One tyrosine on the target, a DUF2017 family protein from Actinomycetota, lies against both helices of a 64-residue minibinder, making it a handy landmark for the site.

Target sequence: MGNHATRLMRRRRPSGPIEAIGDGTFLINLPEQDRLTLSGFVDQLEQLLQADTQDPRVRRLFPVAYHDDPDRDAEYQNYMHDELQQSRLNSIAMVREVLAHDEPLTEAQLHGFMMIINNLRLVLGTLLDVDESADTDDIDESDPLFGQAQLYGYLGWLLEWTVSAMTGE

Starting binder: NKEKILKFAKDIYNKIIRIAKETYDLIMEKYGNSLSNARVLTIIFYYTYDYIELLEVFLRMLAQ

The predicted pose of the binder on its target:
């Protein structure tokens, strides 16, 4: 493989949903339907984050850091809460822009995309009562959570491609 | 209050490292070397991410 600029100048091969162009930028190669679907879930994440931070579905987005020291944990939560939420809202706004347009992303934009995709995975993982080492492909098609399980798998596939693009693998 | 924020950041960093090591060990126990590096990093990222995001917030607060 030549350098990244040379690869960009050639006709690109099918490379999956996230592609490093070689000039420090990246492409999101997703069909319009996927982009619209992700935008809808990003909207739902925003609504969930703004409604009730005690909701069990977002417990992994506000993790306990000091399990044996509730006073210290409360202090840490108080310091971080507003800044964390502002950071997430900023990233959500950027992700909407990225999904609405077909332009290359900077590394900082891809990092924010990765963070929001993983926030969605954390919410779905809690709903499905699974961790990353579990195989959600064994969820039966008749299960009422099948659609959520399919989304969880899709986001994991997308995340893995994103990690691969950022690390040059 | 920078000293307190630094302490929180250090505690979170140490937690990330511990979870990453534990997760890597579990991956090696279950899969050995059968997974790609990208897959291994993605799994570790999933289990450490919520603390990585916290660490980034604390570091941003320290820069203010």
């Amino acid at each position: 493989m030549g350098n990244h600029a040379t690869r960009l100048m050639r006709r690109r091969r099918p490379s999956g949903p996230i592609e490093a162009i070689g000039d420090g930028t990246f492409l999101i190669n997703l069909p319009e339907q996927d982009r619209l679907t992700l935008s809808g879930f990003v909207d739902q994440l925003e609504q969930l984050l703004q409604a009730d931070t005690q909701d069990p579905r977002v417990r992994r987005l506000f993790p306990v850091a000091y399990h044996d020291d509730p006073d210290r944990d409360a202090e840490y939560q108080n310091y971080m809460h507003d800044e964390l939420q502002q950071s997430r809202l900023n990233s959500i706004a950027m992700v909407r822009e990225v999904l609405a347009h077909d332009e290359p992303l900077t590394e900082a934009q891809l990092h924010g995309f990765m963070m929001i995709i993983n926030n969605l995975r954390l919410v779905l993982g809690t709903l499905l009562d699974v961790d990353e080492s579990a195989d959600t492909d064994d969820i039966d098609e008749s299960d009422p959570l099948f659609g959520q399980a399919q989304l969880y798998g899709y986001l994991g596939w997308l995340l893995e491609w994103t990690v691969s693009a950022m690390t040059g693998e | 209050n920078k000293e307190k924020i630094l302490k929180f950041a250090k505690d979170i960093y140490n937690k990330i490292i511990r979870i990453a090591k534990e997760t890597y060990d579990l991956i090696m126990e279950k899969y050995g070397n059968s997974l790609s590096n990208a897959r291994v990093l993605t799994i570790i990222f999933y289990y450490t991410y919520d603390y990585i995001e916290l660490l980034e917030v604390f570091l941003r607060m320290l820069a203010q």

That tyrosine is target Y76. Each candidate below makes one mutation in the working design, which is the best binder so far and initially the starting one. All structures, and all effects on binding judged from their interfaces, are computed rather than measured.

May we ask whether F58K is bad news for binding? Yes, the prediction is very bad news. On the binder's second helix, F58 rests against target Y76 and M80, whereas the lysine candidate cannot be placed reliably. A charged tip probably suits this aromatic, greasy patch poorly.

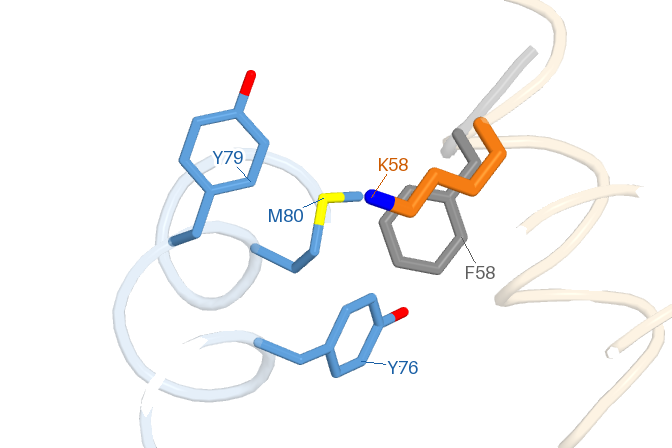
F58K, with the old side chain in gray, the new one in orange, and target Y76, Y79 and M80 in blue. Throughout, dashed lines are the polar contacts of just the one model drawn; the text goes by what most predictions agree on, which may be fewer bonds.

Frankly, is E53W bad for binding? Yes, predicted binding suffers greatly. Binder E53, also on the second helix, touches target L84 and forms a salt bridge with target R88. With tryptophan, no trustworthy complex emerges, perhaps because the charge pair is lost, the ring is too bulky, or both.

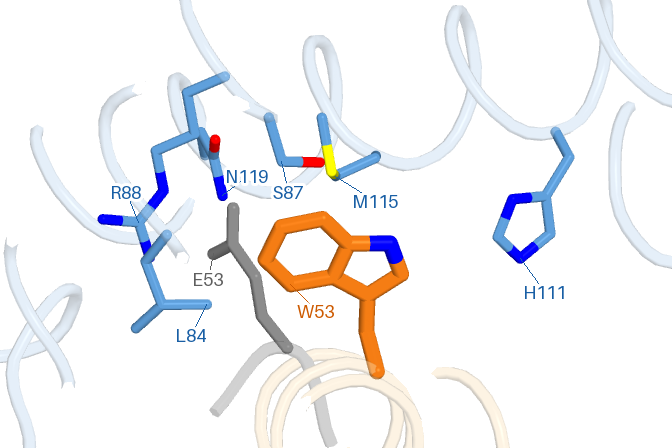
E53W beside target L84, R88, M115 and N119.

Is binding worse or better with F8I? Worse, by prediction. From the binder's first helix, F8 nestles among target Y66, E75, Y76 and Y79. Isoleucine leaves the binder's position uncertain, suggesting that a branched hydrocarbon cannot stand in for a flat ring among these tyrosines.

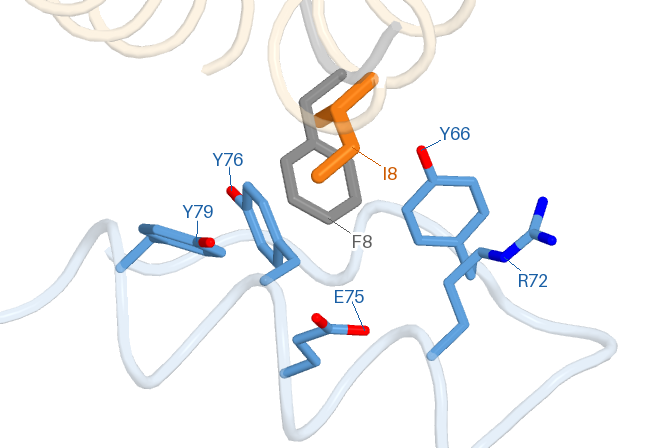
F8I among target Y66, E75, Y76 and Y79.

Does E56V damage binding? It does; computed binding declines. Binder E56 reaches from the second helix to hydrogen-bond with target H111. Valine's side chain cannot make that bond, which may be why this candidate has no dependable docking.

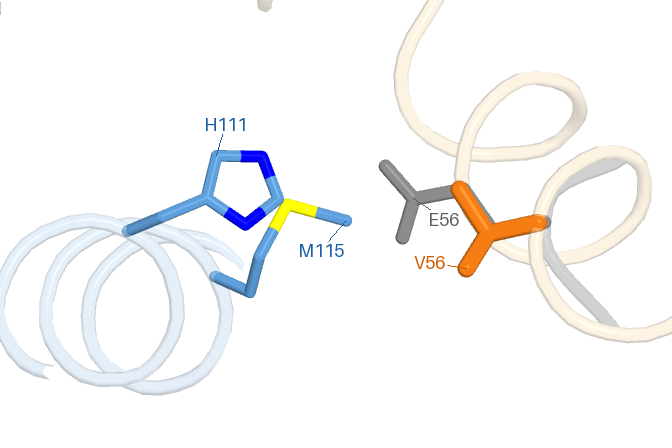
E56V near target H111 and M115.

If we introduce F8L, does binding go down? Yes, it is predicted to drop steeply. The packing of binder F8 against the target's tyrosines gives way to an unresolved arrangement. Leucine and isoleucine are both hydrophobic, so the ring's size and shape seem to matter beyond greasiness alone.

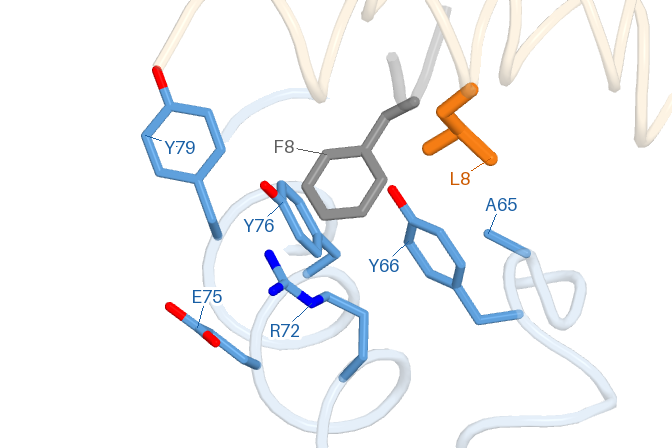
F8L with target Y66, E75, Y76 and Y79.

Does the N37K candidate hold the target more tightly? Seemingly not; its modelled grip loosens. Binder N37, near the beginning of the second helix, lies against target E169. Lysine might be expected to pair with that glutamate, yet the complex becomes uncertain, and the contacts do not explain why.

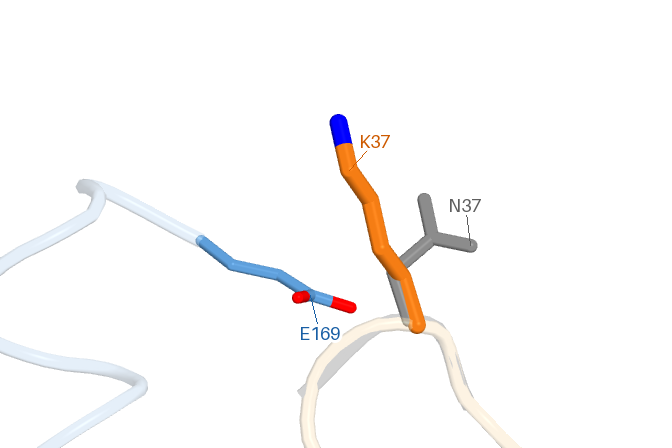
N37K next to target E169.

Might A38I be bad news for the binder? Yes, predicted binding is far worse. The small methyl group of binder A38 sits against target S164, and the isoleucine version finds no convincing fit. The two helices may approach too closely here to admit a larger side chain.

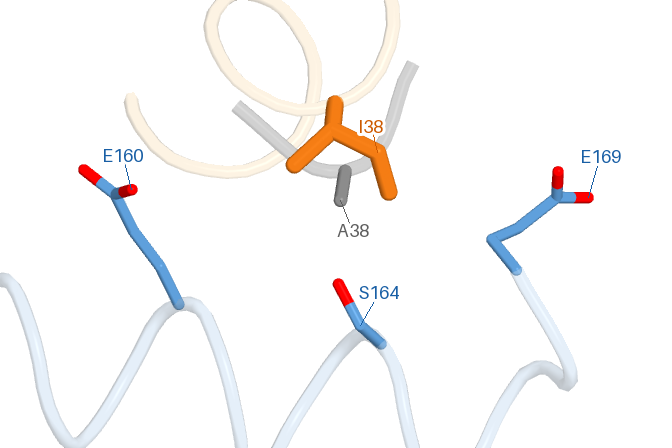
A38I alongside target E160, S164 and E169.

Plainly put, does R60K hurt binding? No, the prediction is about neutral. Binder R60, late in the second helix, only grazes target E83 and S87, and lysine keeps no lasting contact. Binder N1 also loses its hold on target Y79. Keeping the charge at a peripheral position apparently matters little, and the mutation is not adopted.

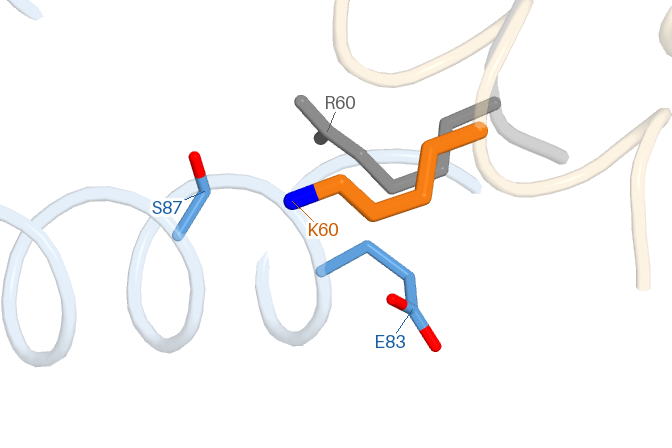
Binder R60K near target E83 and S87.

Does binding come out worse or better with F45R? Much worse, as computed. Binder F45, on the second helix, fits against target M114, M115, N118 and L159, while arginine yields no reliable complex. This largely nonpolar surface probably offers little compensation for burying a charge.

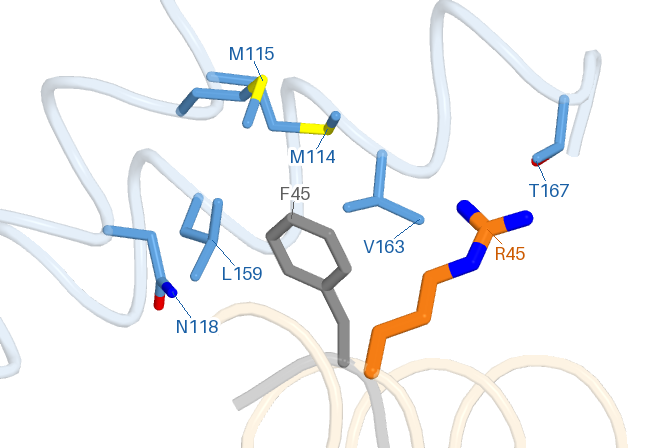
F45R facing target M114, M115, N118 and L159.

Would you judge that L54V damages binding? It doesn't; predicted binding improves greatly, and V54 joins the working design. Valine touches the same target residues as leucine: P63, Y76 and M80. Elsewhere, binder I12, K15 and F58 gain contact with target Y76, A65 and Y79, respectively. The shorter side chain may let both binder helices settle closer.

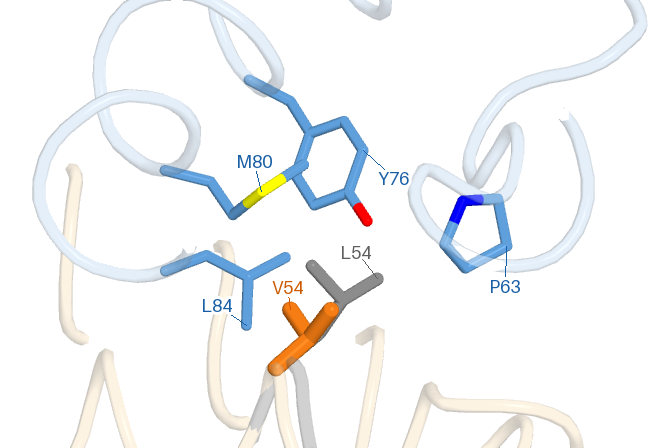
L54V amid target P63, Y76, M80 and L84.

So if we add E56Y, does binding fall? Yes, it falls in the prediction, and E56 stays. Tyrosine leans on target H111 and M115 but loses glutamate's hydrogen bond to H111, although binder Y47 gains one to the backbone of target S133. As with valine, giving up the glutamate–histidine pairing appears costly.

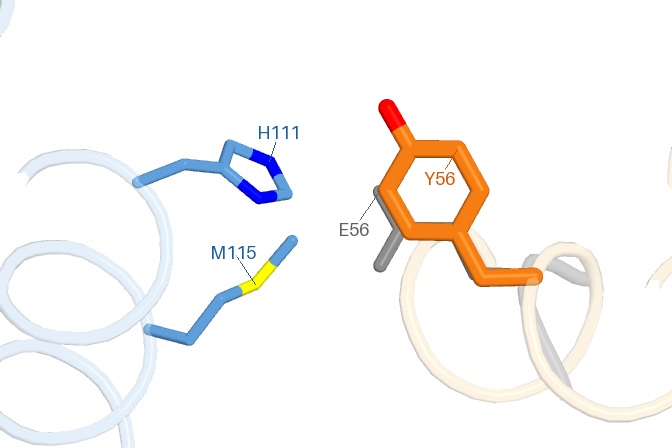
E56Y beside target H111 and M115.

Does T42M give a tighter hold? Seemingly not; the computed hold weakens. Binder T42 sits against target L159 and E160, which methionine merely brushes. Binder Y46 and D50 gain polar links to target R60, but binder N37, A38 and F45 lose packing against target E169, S164 and M114, respectively. Methionine may unsettle this end of the second helix without anchoring it.

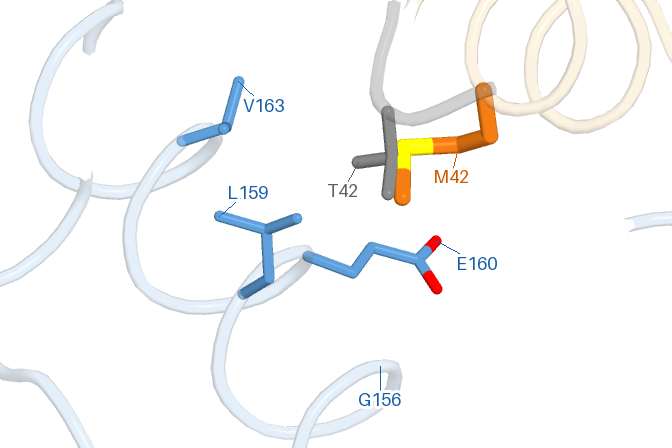
T42M near target G156, L159 and E160.

Could D50P be bad news for binding? No, it is predicted to be good news, and the working design takes it. Binder D50, by now salt-bridged to target R88, becomes a proline resting on target P63 and L122, while binder F45 loses contact with target M115 and L159. Proline often disrupts helices, but here its compact, nonpolar ring may suit the surface enough to outweigh the costs.

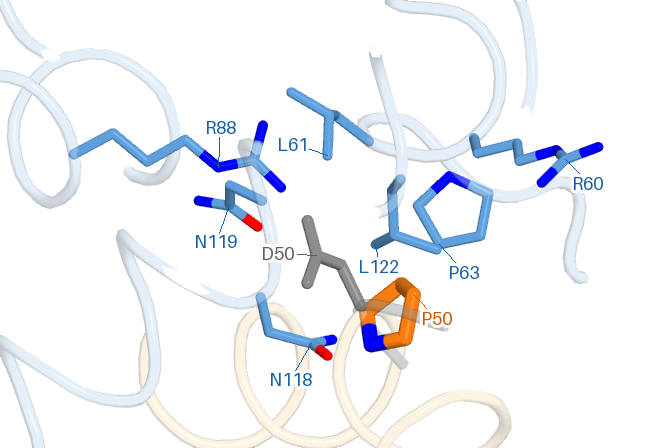
D50P with target P63, R88 and L122.

Honestly, is Y49G bad for binding? No, modelled binding rises, and G49 is carried forward. Binder Y49 lies against target M115 and N118, which glycine scarcely reaches. Binder F45 now regains target M115 and makes a backbone hydrogen bond to N118, and binder K30 bonds to target S133. Binder S36 and L41, however, lose target E160 and V163, respectively. Removing the ring beside the new proline may let the helix seat more comfortably.

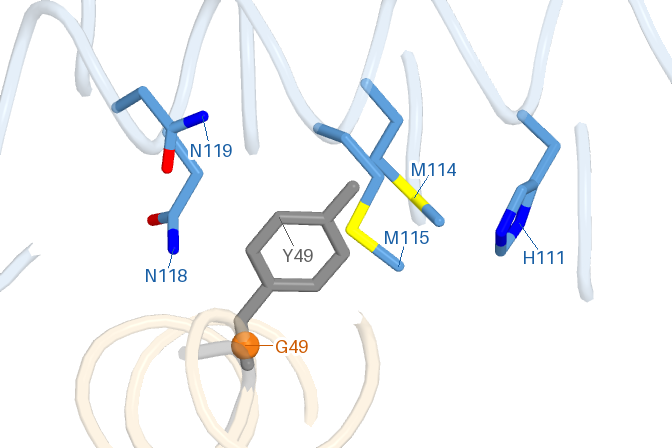
Y49G opposite target M115, N118 and N119.

Is binding worse or better with T42R? Neither; the prediction hardly changes, so T42 stays. Arginine keeps threonine's contacts with target L159 and E160, adds a hydrogen bond to the backbone of target G156, and forms salt bridges with target E132 and E160. However, it approaches the like charge of target R121, binder R39 trades target E132 for E160, and binder K30 loses its bond. Gains and losses plausibly cancel.

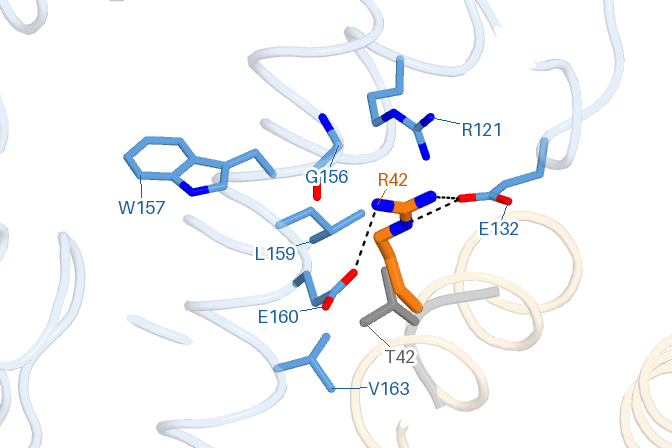
T42R among target R121, E132, G156, L159 and E160.

Does L41I harm binding? It doesn't; expected binding is roughly stable, and the working design keeps L41. Early in the binder's second helix, leucine touches target T167, whereas isoleucine touches target V163. This looks like an even exchange between similar side chains.

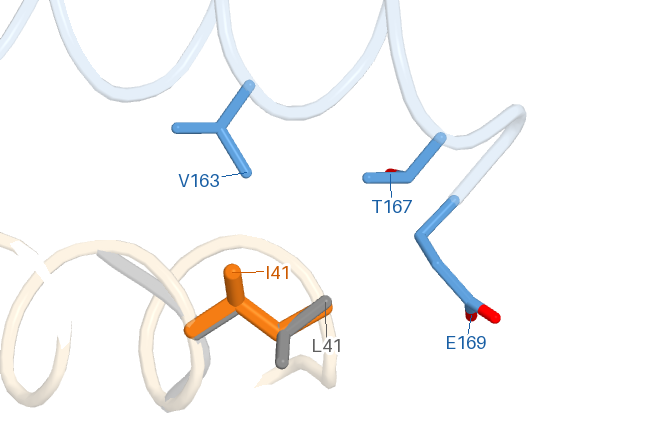
L41I beside target V163 and T167.

The best design overall combines L54V, D50P and Y49G. It is predicted to bind far better than the start, and its interface is modelled with confidence.

Final binder: NKEKILKFAKDIYNKIIRIAKETYDLIMEKYGNSLSNARVLTIIFYYTGPYIEVLEVFLRMLAQ

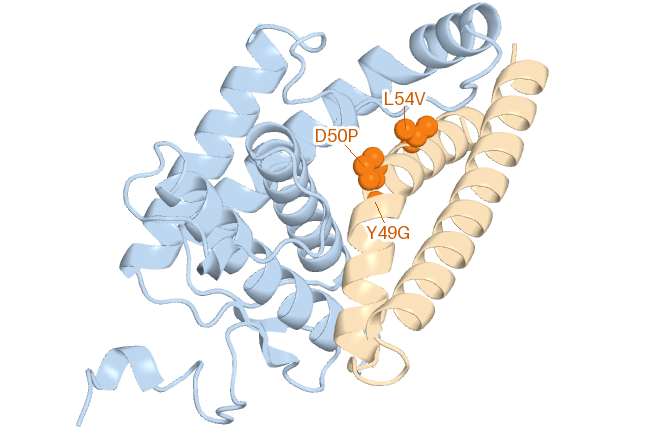
The whole final complex, with the target in pale blue, the binder in pale orange, and side chains that differ from the start as orange spheres.

What, then, does this target want? The predictions favor aromatic anchors: binder F8 among target Y66, Y76 and Y79, binder F58 against target Y76 and M80, and binder F45 against target M114, M115 and L159. They also favor glutamates at binder positions 53 and 56, paired with target R88 and H111. Binder Y46, Y47 and Y51 add packing and hydrogen bonds, though no candidate tests them.

Between the anchors, the predictions favor compact binder side chains: valine at 54, proline at 50, alanine at 38 and, at least alongside that valine and proline, glycine at 49. Binder positions 41 and 60 tolerate conservative swaps, and 42 accepts threonine or arginine. The computed results argue against aliphatic replacements at 8, positive charge at 37, 45 or 58, added bulk at 38, methionine at 42, and trading either glutamate for a nonpolar or aromatic side chain.